A binder for this site on the CbbQ/NirQ/NorQ C-terminal domain-containing protein has to satisfy opposite charges at close quarters. Helices present a cluster of arginines, neighbouring loops carry glutamates, and nonpolar side chains lie among them. A charge that suits one patch may be repelled by the next, and any polar group buried on binding needs a partner to replace the water it loses.

Target sequence: MLNEAFLERFPVTFEQEYPSTSIEQKILSKLCSDADFCKRLADWADIIRKTFYDGGIEEIISTRRLVHIVRAYNIFGDKAKAIQVCVNRFDDETKQAFLELYDKVDADFVMPVDETPTV

The binder is an antibody Fv, and its starting sequence is: VH: QVQLQESGAEVMKPGASVKISCKATGYTFTDYYMEWVKQRPGHGLEWIGEINPENGLTYYNEKFKGKATFTADTSSNTAYMQLSSLTSEDSAVYYCARELESEPYWGQGTTLTVSS VL: DIELTQSPATLSVTPGDSVSLSCRASQSVGMSLHWYQQKSHESPRLLIKYGKKLASGIPSRFSGSGSGTDFTLSINSVETEDFGMYFCQQDDYLTVTFGGGTKLEIK

Backbone model:
Amino acid sequence: MLNEAFLERFPVTFEQEYPSTSIEQKILSKLCSDADFCKRLADWADIIRKTFYDGGIEEIISTRRLVHIVRAYNIFGDKAKAIQVCVNRFDDETKQAFLELYDKVDADFVMPVDETPTV
Amino acid sequence: QVQLQESGAEVMKPGASVKISCKATGYTFTDYYMEWVKQRPGHGLEWIGEINPENGLTYYNEKFKGKATFTADTSSNTAYMQLSSLTSEDSAVYYCARELESEPYWGQGTTLTVSS
Amino acid sequence: DIELTQSPATLSVTPGDSVSLSCRASQSVGMSLHWYQQKSHESPRLLIKYGKKLASGIPSRFSGSGSGTDFTLSINSVETEDFGMYFCQQDDYLTVTFGGGTKLEIK
């Protein structure tokens, strides 16, 4: 049986599975002057990807979709609306999970009011 | 229930323009990006770009900037791709697809033949 | 642009054989790699999303593995309906790209 101590000697393998958040932040910053929001989005996507890798959620958010969020933000001027428009394509459970994860990386984030059933 | 119905095959002359339609049914049209993909024998699949029907924002593969133009009509739930200045290199099957990242639904394909 | 290189270009097999198809990305795409099947005169059909997750309605003889730059599609005990083209696709970065494809054909 291959033991975990052997695998821990090759940490570069784990880095190859997760794109650098600094690279993503640079991509977003070319399109959006709000550096804090770009950092929050990159951190958010990283947490989602780690949670997906661990089996906690069934979807991820790509760099391409983060670009869509910053473009929407440039139009709406509202972080919550820009994020919600991008996540609308997911089922209600995934959408709520993604919004809750964003709330954890951005202390100033105000959870949007959603029309989800309360039953 | 989700269905994407593309317009019929086209035969065009070099230098002309063509507009391919993709009518969406079975879902909320404005909730999903519409993607466009080109397929030629021997060249595989090429992503042309995408449009967000809710706000009209478009993203083009640099290779297709100036060649393809996307529009969407929310009153008819139809996405359009216009190809301009046609050449023989534009002869291909063109697909619309809903959201290539998730569980995409594909149109049936539109065959374009540009004959000199 | 992220280049996806598929190998081999062609696999000739007998029904019942097990096969593996490779897709290599020029830079890491994380888990944002998907596998499609396309039969003659048909639209592409999603098989595997996010490197490893079966799409809806896909038989369990299909499986995916890998992450980052190296991905594998496996078909355990190929059936006659499985012959056709197989493509990988990435959508992590600013553009979407596809691999050149692997043709699975009857021996």

Residues are numbered sequentially along each chain, not by an antibody scheme. All structures and outcomes here are computed, so every statement about binding is a prediction, not a measurement.

At the outset, heavy-chain E35, E50, E99 and E101 face the target's R64, R65 and R89. Light-chain K49 and K53 pair with the target's E59 and E58, and light-chain Y50 lies against its F52, E59 and I60. Each round tests one mutation against the parent sequence, the best design up to that point.

## Round 1: light-chain S32V

Light-chain S32V leaves predicted affinity about the same. This CDR-L1 serine only grazes the target's I60 and S62, whereas valine rests against I60. Light-chain D91 also gains a salt bridge to the target's R64. The new contacts bring no clear benefit, and the parent sequence keeps serine.

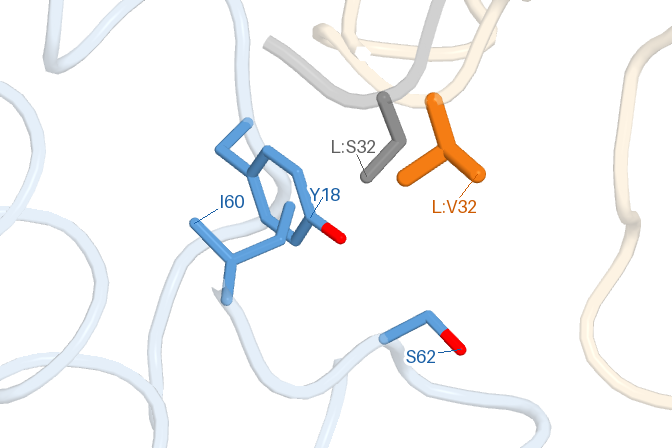
Light-chain S32V near the target's Y18, I60 and S62, with the old side chain in gray, the new one in orange and target residues in blue. These views use one predicted model apiece and draw its polar contacts as dashes; the description keeps to bonds found in a majority of the models.

## Round 2: heavy-chain E54L

With heavy-chain E54L, predicted affinity increases. The CDR-H2 glutamate hardly reaches the target's V85, while leucine settles against both V85 and F76. The likely reason is that a nonpolar side chain suits this greasy patch, which offers a carboxylate no partner. Elsewhere, light-chain M31 meets the target's Y18 and light-chain D91 pairs with its R64. The mutation joins the parent sequence.

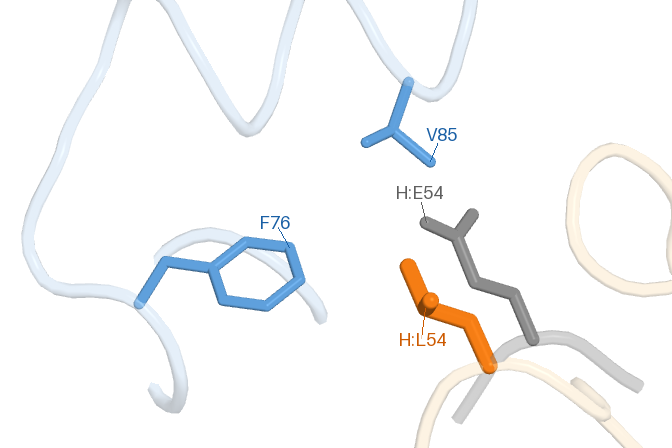
Heavy-chain E54L beside the target's F76 and V85.

## Round 3: heavy-chain S102D

Predicted affinity decreases with heavy-chain S102D. In CDR-H3, serine makes only glancing contact with the target's E59 and F90. Aspartate forms a salt bridge with the target's R89 but also sits close to the negative E59, and that repulsion may outweigh the new pairing. Light-chain M31, D91 and Y93 lose contacts too. Serine stays.

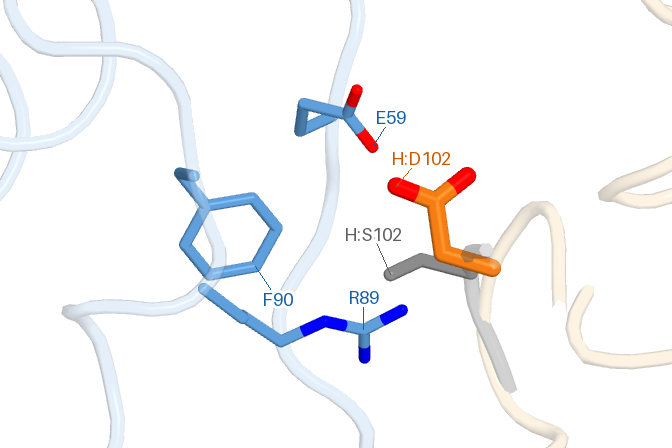
Heavy-chain S102D among the target's E59, R89 and F90.

## Round 4: heavy-chain D31N

Heavy-chain D31N has no appreciable effect on predicted affinity. Aspartate and asparagine both skim the target's V85, N88 and R89 from CDR-H1. A few contacts shift elsewhere, but the charge at this peripheral position seems to matter little. The parent sequence is unchanged.

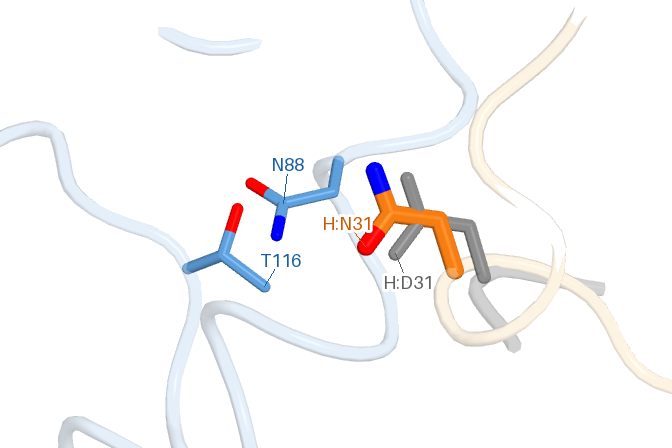
Heavy-chain D31N with the target's N88 and T116.

## Round 5: heavy-chain E101Q

After heavy-chain E101Q, predicted affinity holds steady. The CDR-H3 glutamate forms a salt bridge with the target's R65 and hydrogen-bonds to its S62. Glutamine instead hydrogen-bonds to R65 and the backbone of I60, while heavy-chain S102 gains a hydrogen bond to the target's E59. Neutral polar contacts can apparently stand in for the ion pair here. Glutamate is retained.

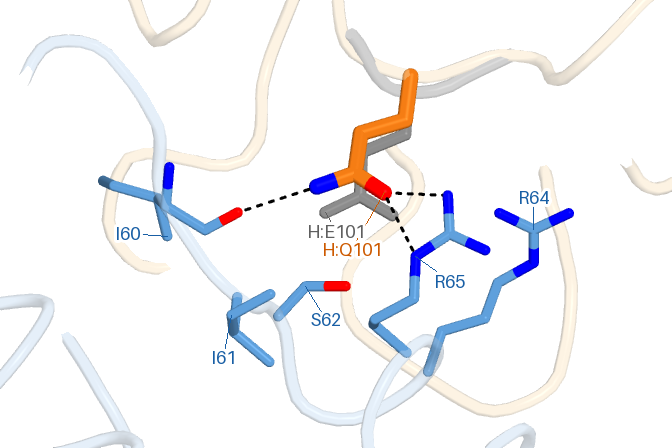
Heavy-chain E101Q with the target's I60, S62, R64 and R65.

## Round 6: heavy-chain L54I

Predicted affinity is essentially unchanged by heavy-chain L54I. Isoleucine keeps leucine's contact with the target's V85 but loses F76. This suggests that the gain in round 2 comes from replacing a charge with a nonpolar group beside V85, and that reaching F76 is optional. Leucine remains in the parent sequence.

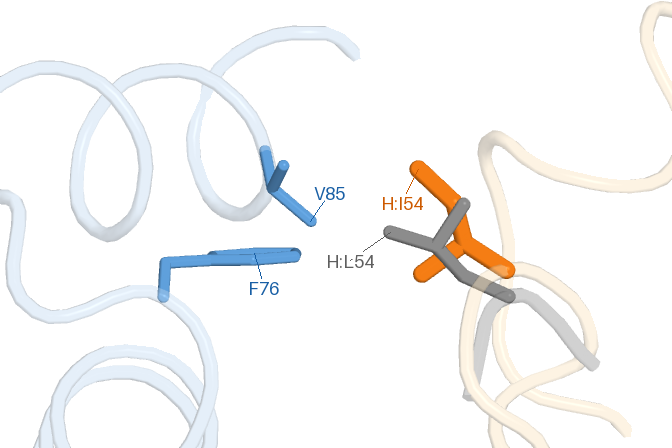
Heavy-chain L54I next to the target's F76 and V85.

## Round 7: heavy-chain Y59W

Heavy-chain Y59W yields much the same predicted affinity. Both aromatic side chains lie against the target's R71 from CDR-H2, and the larger tryptophan also reaches the target's M1. A chain terminus is often mobile, which may be why touching it adds so little. The mutation is not carried forward.

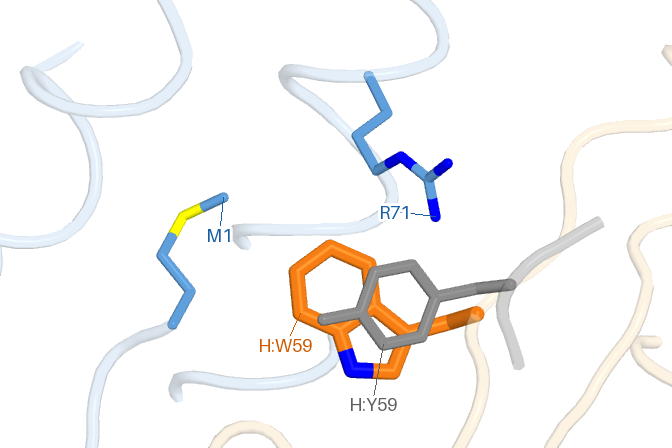
Heavy-chain Y59W with the target's M1 and R71.

## Round 8: heavy-chain Y33E

Heavy-chain Y33E increases predicted affinity. The CDR-H1 tyrosine simply leans on the target's H68. Glutamate preserves that contact, adds a hydrogen bond to H68, and forms salt bridges with the target's R65 and R89. Heavy-chain E99 and E101 give up some packing against those arginines. Unlike the aspartate of round 3, this carboxylate makes no close approach to a target acid, which probably lets its pairings pay off. The parent sequence takes on E33.

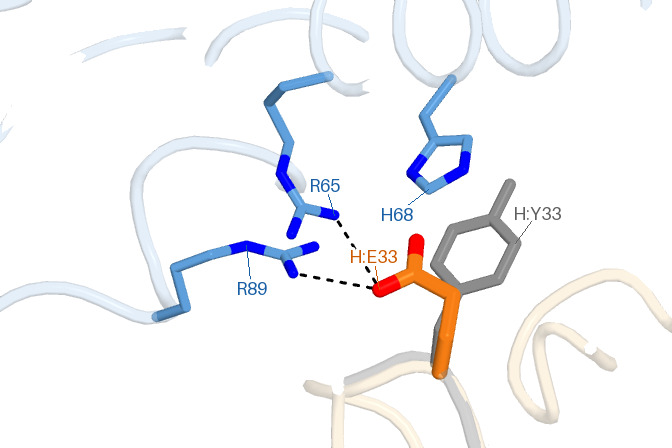
Heavy-chain Y33E facing the target's R65, H68 and R89.

## Round 9: light-chain D92E

With light-chain D92E, predicted affinity stays level. The CDR-L3 aspartate hydrogen-bonds to the target's T63, and its backbone pairs with the backbone of T63 and R64. Glutamate keeps these bonds and fits more closely against T63, but its longer reach brings it near the target's E24. Better packing and charge repulsion may cancel out. Aspartate stays in place.

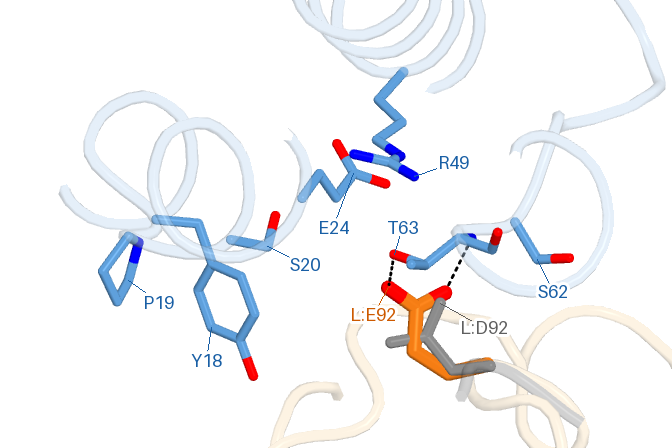
Light-chain D92E with the target's Y18, E24, S62 and T63.

## Round 10: light-chain Y50G

Predicted affinity decreases sharply with light-chain Y50G. The CDR-L2 tyrosine nestles against the target's F52, E59 and I60 and hydrogen-bonds to E59; glycine makes no lasting contact. Light-chain M31, D91 and D92 also lose interactions, and small heavy-chain gains at the target's R89 do not compensate. The ring appears to anchor this side of the interface, though glycine may also loosen the loop. Tyrosine is kept.

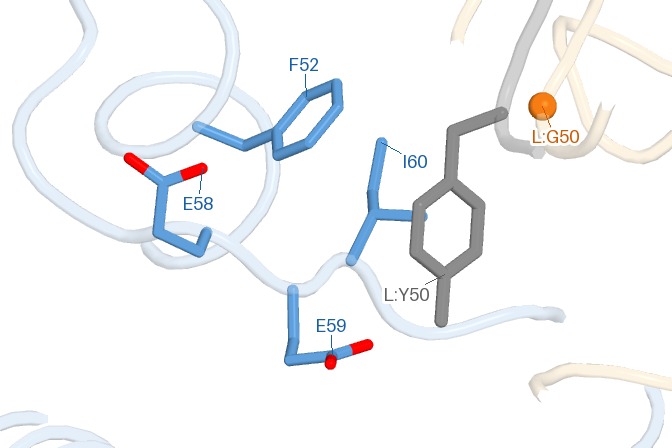
Light-chain Y50G beside the target's F52, E58, E59 and I60.

## Round 11: heavy-chain E50D

Heavy-chain E50D makes little difference to predicted affinity. The shorter acid in CDR-H2 retains the salt bridge with the target's R64 but loses the hydrogen bond to its H68, as does heavy-chain E33. Pairing with R64 therefore looks more important than those bonds, although both variants are acidic, so the need for the charge is untested. The parent sequence keeps glutamate.

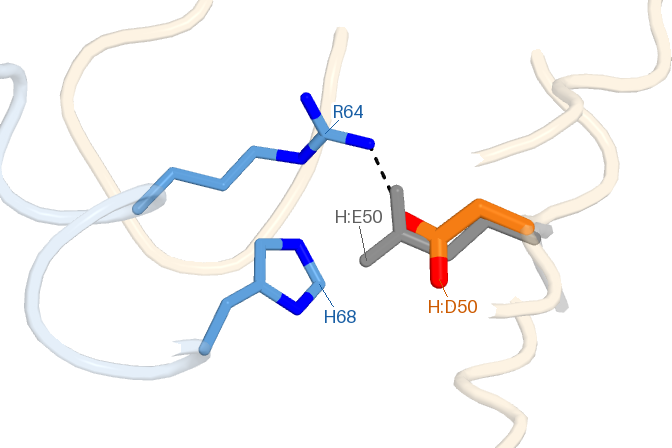
Heavy-chain E50D with the target's R64 and H68.

## Round 12: light-chain D92Q

For light-chain D92Q, predicted affinity increases. Glutamine preserves aspartate's hydrogen bonds to the target's T63 and R64 and adds close contact with T63 and Y18. Meanwhile, the target's R64 trades a salt bridge with light-chain D91 for one with heavy-chain E101.

Round 9 is the useful comparison, because glutamate and glutamine are nearly the same size. The neutral amide plausibly gains the extra packing without being repelled by the target's E24. Q92 enters the parent sequence.

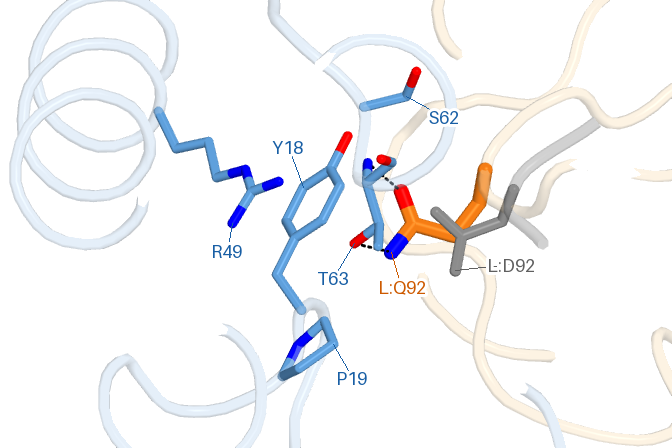
Light-chain D92Q with the target's Y18, P19, S62 and T63.

## Round 13: light-chain T95S

Light-chain T95S leaves predicted affinity where it was. Neither threonine nor serine holds a contact with the target at this CDR-L3 position, so removing a methyl group has little to disturb. Threonine is retained.

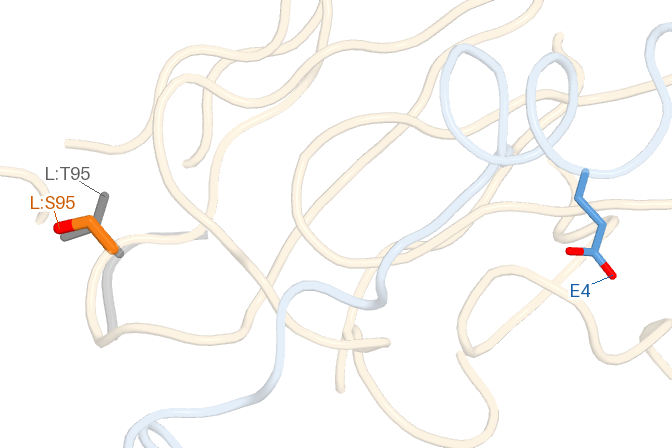
Light-chain T95S shown with the target's E4.

## Round 14: heavy-chain L57Q

Predicted affinity scarcely moves with heavy-chain L57Q. Glutamine lies along the target's R71 and I75, as the CDR-H2 leucine does, and adds a hydrogen bond to the R71 backbone. That bond may only repay the cost of taking an amide out of water. Leucine stays.

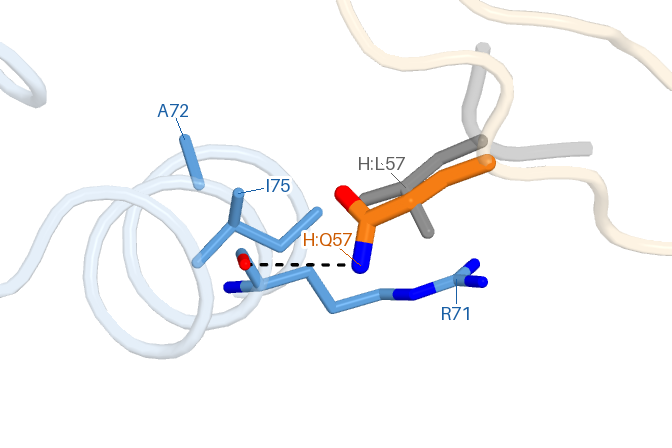
Heavy-chain L57Q against the target's R71, A72 and I75.

## Round 15: light-chain T95P

Light-chain T95P also leaves predicted affinity about the same. Like threonine, proline has no persistent contact with the target. Its neighbours, light-chain D91, Y93 and L94, gain contacts with the target's T63 and R64, while heavy-chain E33, E99 and E101 lose some polar ones. The rigid ring may shift the loop without improving the overall fit, and it is not adopted.

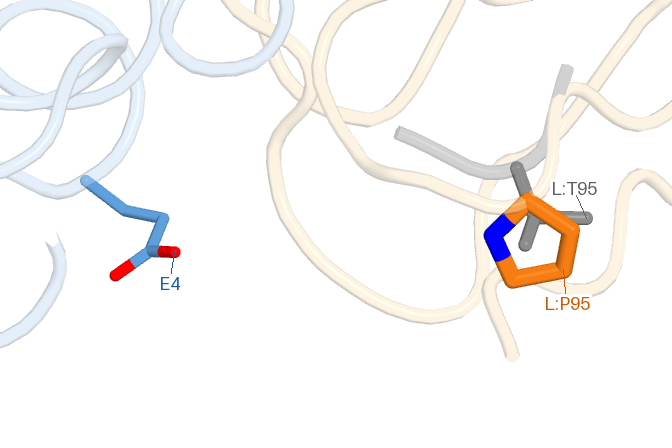
Light-chain T95P shown with the target's E4.

## The resulting design

The best design combines heavy-chain E54L, heavy-chain Y33E and light-chain D92Q. Its predicted affinity is far higher than that of the starting antibody, and its interface is modelled with confidence.

Final sequence: VH: QVQLQESGAEVMKPGASVKISCKATGYTFTDYEMEWVKQRPGHGLEWIGEINPLNGLTYYNEKFKGKATFTADTSSNTAYMQLSSLTSEDSAVYYCARELESEPYWGQGTTLTVSS VL: DIELTQSPATLSVTPGDSVSLSCRASQSVGMSLHWYQQKSHESPRLLIKYGKKLASGIPSRFSGSGSGTDFTLSINSVETEDFGMYFCQQDQYLTVTFGGGTKLEIK

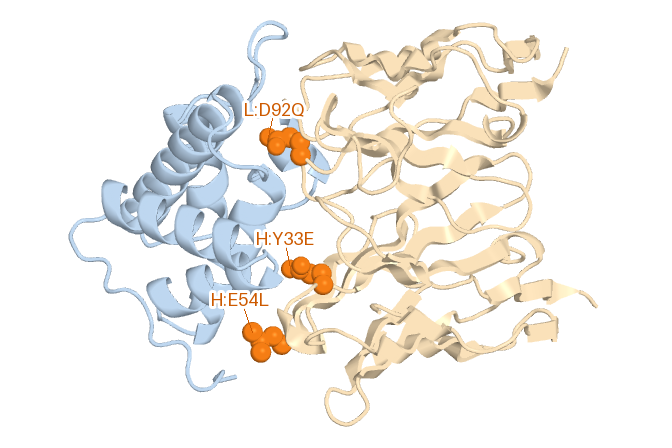
The whole final complex, with the target in pale blue, the binder in pale orange and side chains that differ from the start as orange spheres.

## What this target wants from a binder

The predictions favor acids aimed at the target's arginine cluster. Heavy-chain E33 and E99 pair with R65 and R89, while heavy-chain E35 and E50 pair with R64. Heavy-chain position 50 tolerates either acid, and position 101 accepts glutamate or glutamine.

Around that charged centre, they favor a nonpolar side chain at heavy-chain 54, against the target's V85, and a neutral glutamine at light-chain 92, against its Y18 and T63. Light-chain Y50 should be preserved over the target's F52, E59 and I60. The nearby light-chain K49 and K53 complement the target's E59 and E58, though neither is tested by mutation.

The changes to avoid are stripping away the light-chain Y50 ring and placing an acid beside a target glutamate, as at heavy-chain 102, even when an arginine is within reach. The substitutions tried at heavy-chain 31, 57 and 59 and light-chain 32 and 95 make little predicted difference, so an added contact alone is weak grounds for expecting tighter binding.